Side-chain substitutions in a minibinder against a Nocardia acyl carrier protein

The target was an acyl carrier protein from Nocardia, with the sequence: MLDHLDNELDRAELRAFVADELEFSADEITDTAEFAADLGVDSLSAMELIVVLQKKYRVKLREDELPEVLSLGVLYDLIADKLRAAVR

The starting design was a minibinder of 93 residues: SNLSEKEKKKIIDETLKELKKEGLDFVKKNINDIDEKDVRDLAIAQRAYMKELIRELFKDKKLSRKYVKLAQKEMNKIYKEMLKLYKELKAAQ

The predicted pose of the binder on its target:
């Protein structure tokens, strides 16, 4: 079985997954829209998203590593960095 | 399935009652073995369960989103009650 070990993270796939998890359409989740301030995502919904992202991408996203402001772009960079580190 | 919207709402409301009872019972029974993060993790698991249930109940994506958001508001109240109970029981130790 071939597992993909490269660091390529599909932004469109992440956008669709995040949008579905937060109950938005993909076009509402722009790279810079702030989940809390712009989209009204509450803190429990944001933490739930982090839990499912950890499972989906098999990465650890510790609470003390999370920026104060979350957006799709921030999540993309964070997950991409974690996937890159895992490959080494 | 062919359940009416009213019947689907009833299933959601009954499930919310069960999750509240189960959540409060979990805190009581496990007070010596859990922290606040465990209470939050349970609330997150309950939200995931409810989302899956509602998505099974509603084919229409717009209706599904409506009821998920409504249920999440109620589940936030349940989480606050679980956290309040946790803090009360910890203070009593």

All structures and effects on binding described here came from computational prediction, and none was measured in a laboratory.

Trial 1 changed the binder from R to M at position 65 and from Y to I at position 79, and the predicted outcome was a large loss of affinity. Both positions lay in the binder's third helix. R65 had rested against target E23 and F24 and hydrogen-bonded to the F24 backbone, while Y79 had covered target L44. The variant could not be placed reliably on the target, so its contacts were unknown, and neither substitution could be blamed alone. The starting design remained the template, meaning the best design so far, on which each new trial was built.

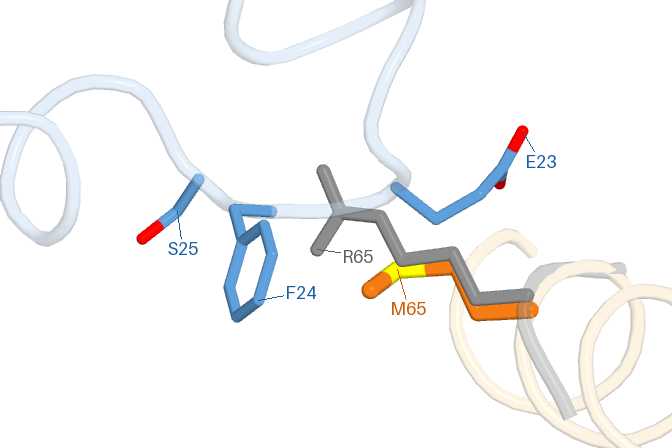
R to M at binder position 65, overlaid on the earlier design's pose near target E23, F24 and S25, with the old side chain gray, the new one orange and target residues blue. Throughout, dashed lines are the polar contacts of just the one model drawn; the text counts only contacts that most of the models share.

In trial 2, given R to F at position 47 and R to L at position 65, predicted binding dropped sharply. R47, in the binder's second helix, had touched target L44, hydrogen-bonded to target S45 and formed a salt bridge with target E48. Again no dependable arrangement of the complex emerged. Removing two positive charges opposite an acidic surface may have been too costly, although their separate effects were unknown. The pair was discarded.

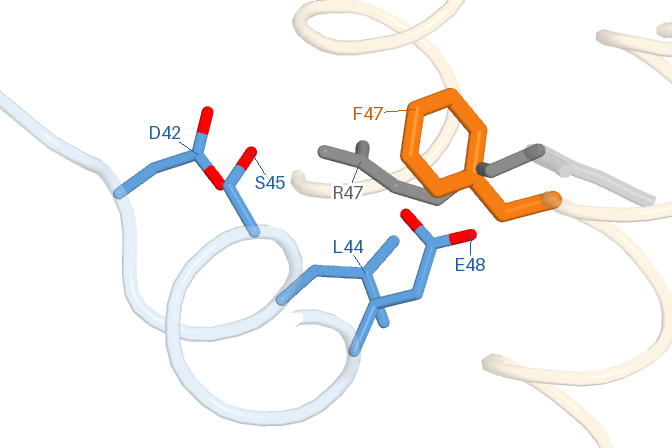
R to F at binder position 47, with target D42, L44, S45 and E48.

In trial 3, the binder with V to I at position 68 was predicted to match the template. Either side chain lay against target E23 from the third helix, so the extra carbon apparently found little to do. Binder R65 gained a salt bridge with that same glutamate, without evident benefit, and valine stayed.

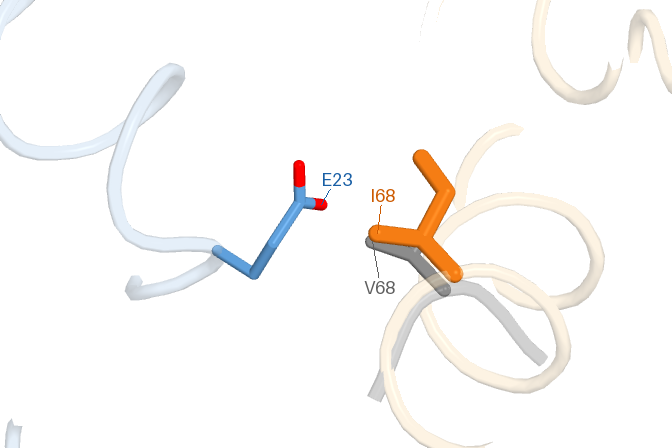
V to I at binder position 68, beside target E23.

For trial 4, R to I at position 40 and I to R at position 44, the predicted outcome was a loss of affinity. On the second helix, binder R40 had contacted target M47 and paired with target E63, while binder I44 had nestled among target L44, M47 and E48. The variant's placement was uncertain. The exchange plausibly gave up a salt bridge while pushing a charge into a partly greasy patch, and it was not kept.

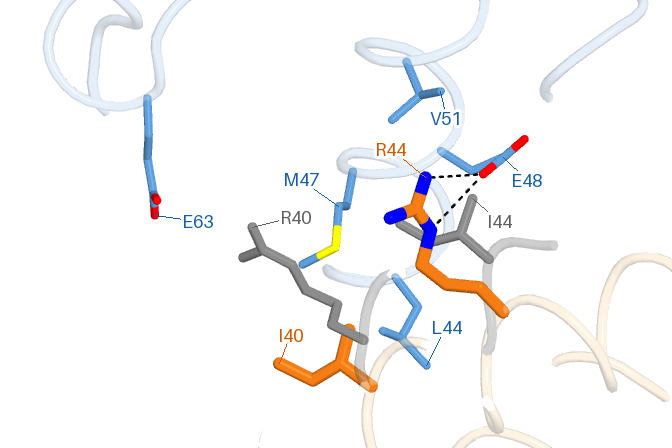
R to I at binder position 40 and I to R at 44, with target L44, M47, E48, V51 and E63.

In trial 5, given K to P at position 59 and N to F at position 76, predicted binding rose. Position 59 sat in a binder loop and made no consistent target contact before or after. In the third helix, N76 had hydrogen-bonded to target D42, whereas F76 lay against target D42 and L44. Binder A43 also gained contact with target L44, and binder R47 settled against target S45. Burying more surface under the ring was a likely explanation, but proline can stiffen a loop and might have contributed. Both substitutions entered the template.

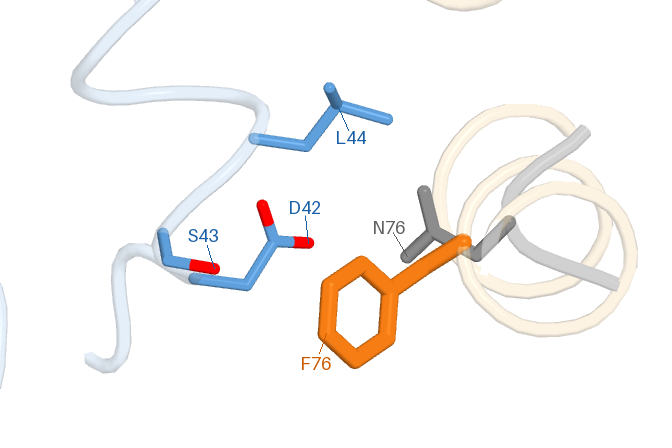
N to F at binder position 76, with target D42, S43 and L44.

In trial 6, the binder with V to I at position 68 was computed to be on a par with the new template. The residue still touched target E23, and binder R65 again gained a salt bridge there. Meanwhile, binder K51 lost its hydrogen bond to the backbone of target E21, and binder R55 let go of target D20. These shifts brought no net advantage, so valine was retained.

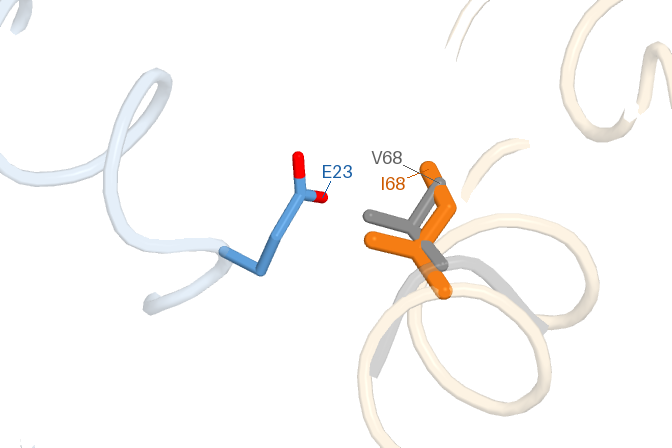
V to I at binder position 68, with target E23.

For trial 7, F to D at position 76, the predicted outcome was a large loss of affinity. The ring's contacts with target D42 and L44 gave way to a negative charge close to that of D42. The packing of binder A43 and R47 against target L44 and S45, respectively, also disappeared. Repulsion between carboxylates probably compounded the loss of buried surface, and F76 stayed.

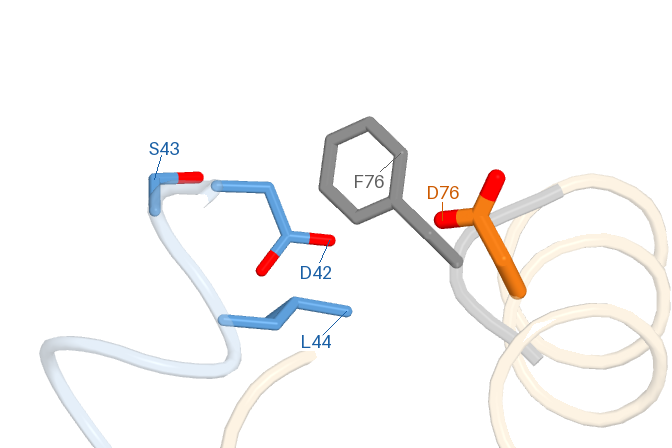
F to D at binder position 76, with target D42, S43 and L44.

In trial 8, given Q to Y at position 72, modelled binding stayed level. This third-helix glutamine had only grazed target E23, S45 and E48, and tyrosine merely brushed the latter two. Binder R47 lost its packing against target S45 and its salt bridge with target E48. Aromatic bulk seemed to give no useful grip on this polar patch, and the template was unchanged.

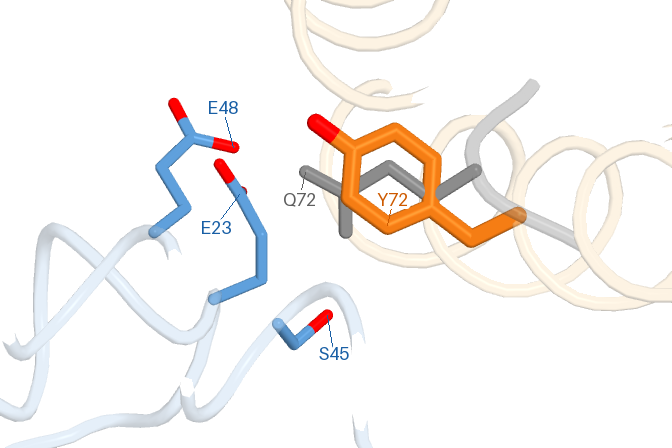
Q to Y at binder position 72, with target E23, S45 and E48.

In trial 9, the binder with A to F at position 48 was predicted to outbind the template. From the second helix, alanine had scarcely reached target E48, but phenylalanine spread across target E48, V51 and V52. Binder R65 gained salt bridges with target D20 and E23, while binder K51 lost its hydrogen bond to the target E21 backbone and binder R55 lost its links to target D20. Covering the nonpolar valines probably helped, although the polar rearrangement may also have mattered. F48 was carried forward.

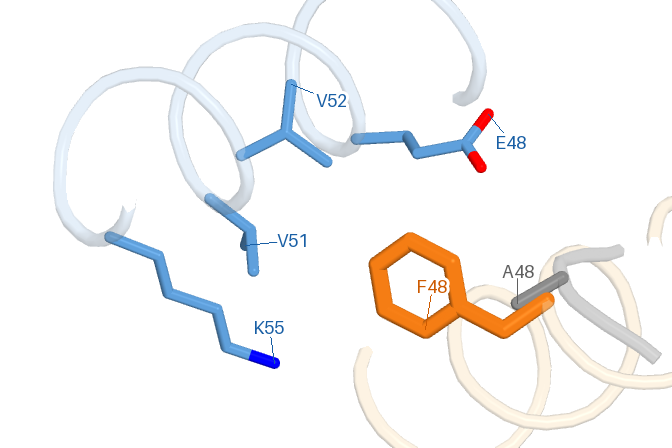
A to F at binder position 48, with target E48, V51, V52 and K55.

For trial 10, R to L at position 47, the predicted outcome was a gain of affinity. Leucine kept the arginine's contact with target L44, S45 and E48 but gave up the hydrogen bond to S45 and the salt bridge with E48. Binder K51 moved against target E48 and regained its bond to the target E21 backbone. Binder I44 and F76 drew back from target L44, as did binder F48 from target E48.

These contacts did not readily explain the gain. Leucine favors helices and costs less to remove from water than arginine, which may have suited a site beside target L44. Phenylalanine here had fared badly in trial 2, but it was bulkier and came with another substitution on an earlier template. L47 was kept.

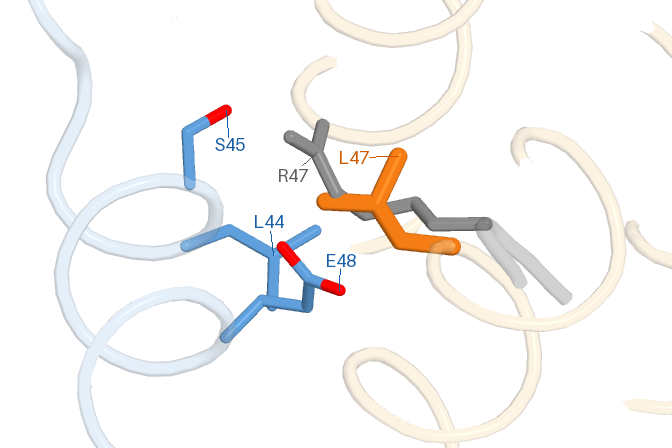
R to L at binder position 47, with target L44, S45 and E48.

In trial 11, given R to H at position 65 and Q to R at position 72, predicted binding rose. Binder H65 stayed against target E23, trading the salt bridge there for a hydrogen bond to target D20. Binder Q72 had only skimmed the surface, whereas R72 lay along target E23 and S45, formed salt bridges with target E23 and E48, and hydrogen-bonded to target S45 and the E21 backbone. Binder L47 lost its packing against target S45.

Arginine's reach, charge and hydrogen-bond donors appeared to suit this acidic spot in a way that tyrosine had not. It was never tested alone, however, so the gain belonged to the pair, and both joined the template.

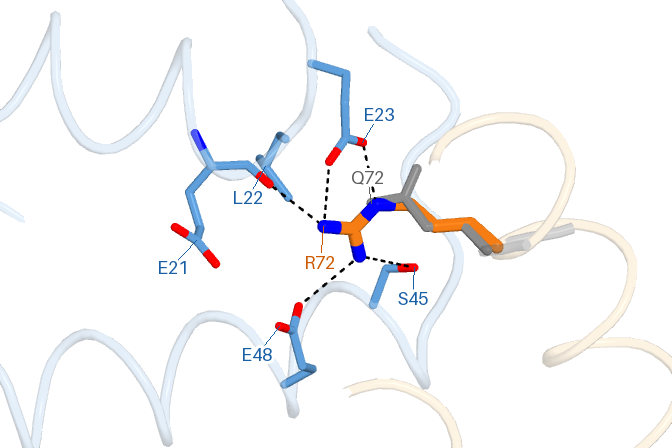
Q to R at binder position 72, with target E21, L22, E23, S45 and E48.

In trial 12, the binder with F to R at position 76 was predicted to underperform the template by a wide margin. Arginine formed a salt bridge with target D42, where the ring had simply rested. Elsewhere, binder I44, H65 and V68 lost their respective interactions with target E48, D20 and E23. Since either charge had now fared badly at position 76, the site seemed to prefer a nonpolar group despite the neighboring aspartate. F76 remained.

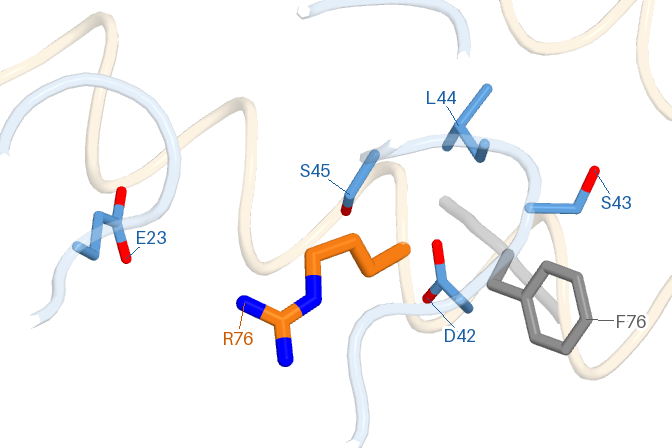
F to R at binder position 76, with target E23, D42, S43, L44 and S45.

For trial 13, R to L at position 40 and F to Y at position 48, the predicted outcome was essentially no change in affinity. Binder L40 still touched target M47 but could not pair with target E63. Binder F48 by now only grazed target E48, and Y48 made similarly faint contact with target E48 and V52. Binder R72 lost its salt bridge with target E48. Unless the substitutions offset each other, the bridge to target E63 was dispensable. Neither was adopted.

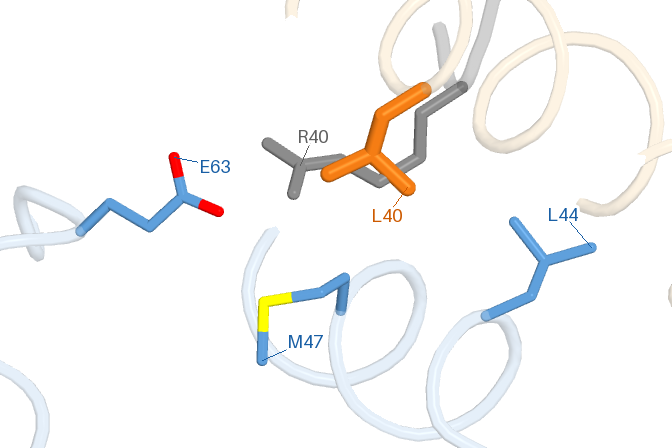
R to L at binder position 40, with target L44, M47 and E63.

In trial 14, given H to V at position 65 and K to R at position 69, computed binding held steady. Valine lost the hydrogen bond to target D20 but still lay against target E23. One turn along the third helix, R69 preserved the lysine's hydrogen bond to the target E23 backbone, though not its packing. A nonpolar residue was thus tolerated at 65 in this setting, a caution against pinning trials 1 and 2 on that position alone. The template stood.

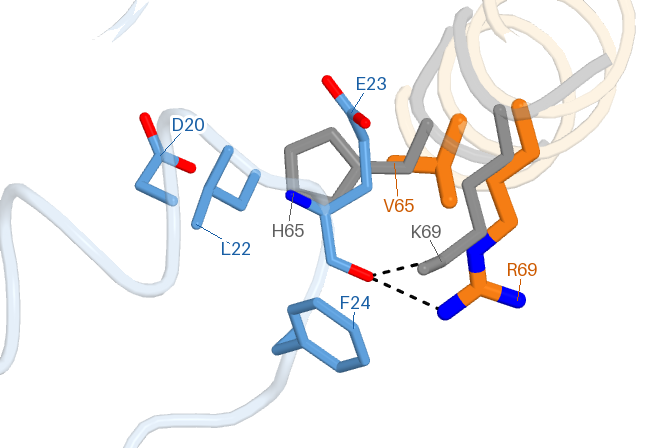
H to V at binder position 65 and K to R at 69, with target D20, L22, E23 and F24.

In trial 15, the binder with M to A at position 75 and F to A at position 76 was predicted to fall short of the template. Position 75, in the third helix, made only glancing contact with target L44 either way, and A76 still touched target D42. The contacts therefore left the loss unexplained. Smaller side chains may have buried less surface or supported the binder's fold less well, and both were set aside.

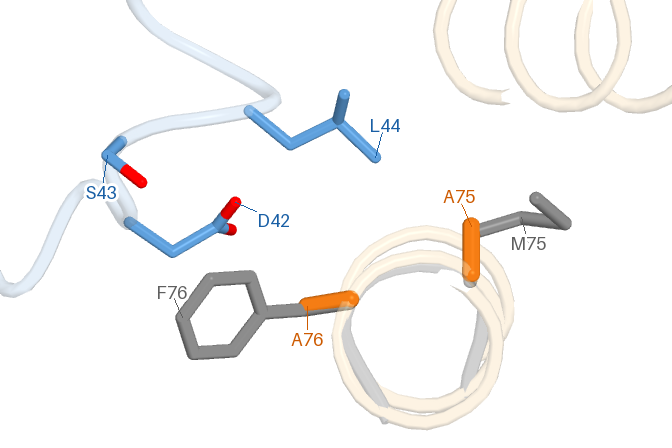
M to A at binder position 75 and F to A at 76, with target D42, S43 and L44.

For trial 16, H to K at position 65, the predicted outcome was no appreciable change in affinity. Like valine, lysine stayed against target E23 without the hydrogen bond to target D20, suggesting that this bond contributed little. H65 was retained.

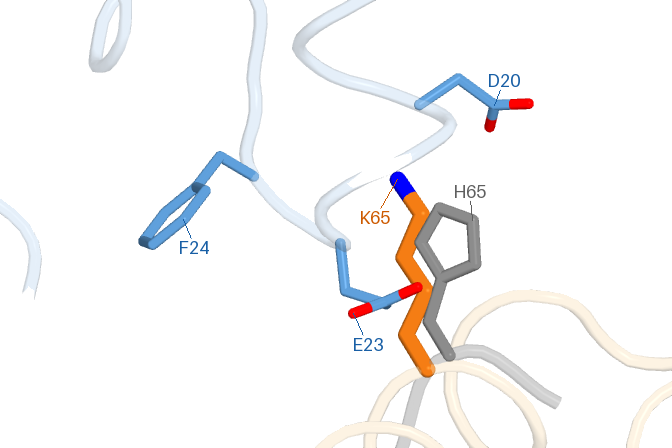
H to K at binder position 65, with target D20, E23 and F24.

In trial 17, given K to R at position 69 alone, predicted binding stayed level. Both long, positive side chains ran alongside target E23 and hydrogen-bonded to its backbone. They appeared interchangeable, and K69 stayed.

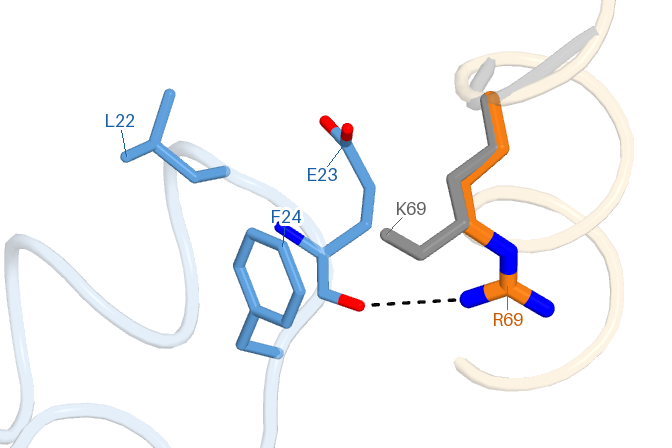
K to R at binder position 69, with target L22, E23 and F24.

The best design overall came from trial 11 and differed from the start by L47, F48, P59, H65, R72 and F76. Its interface was modelled with confidence, and it was predicted to bind far better than the starting design.

Its sequence was: SNLSEKEKKKIIDETLKELKKEGLDFVKKNINDIDEKDVRDLAIAQLFYMKELIRELFPDKKLSHKYVKLARKEMFKIYKEMLKLYKELKAAQ

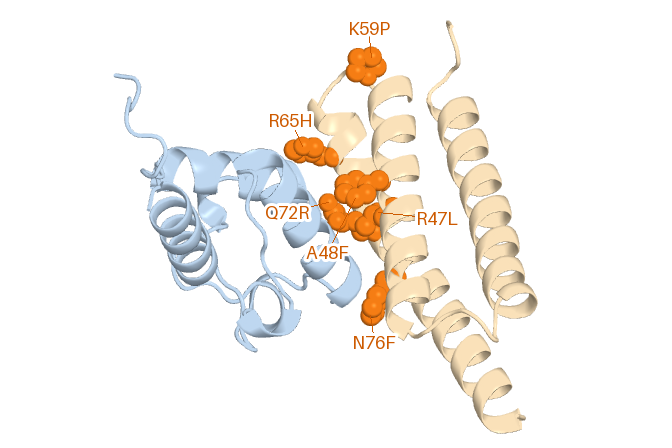
The whole final complex, with the target pale blue, the binder pale orange and the side chains that differ from the start as orange spheres.

The predictions favored a binder whose second and third helices met the target's acidic residues with positive charge. Binder R72 reached target E21, E23, S45 and E48, supported by binder K51 at target E21 and E48, R55 at target E21 and K61 at target D20. The binder positions lining target E23 were more permissive, accepting H, K or V at 65, V or I at 68, and K or R at 69.

Around target L44 and M47, the predictions favored hydrophobic packing from binder A43, I44, L47 and Y79, with R or L at 40. They also favored an aromatic ring at binder position 48, although its contact was faint in the final model, and phenylalanine at 76, beside target D42. They argued most clearly against a charge of either sign at 76. On the evidence of paired substitutions only, they also disfavored shrinking 75 and 76 to alanine, exchanging the residues at 40 and 44, and making 65 nonpolar alongside F47 or I79.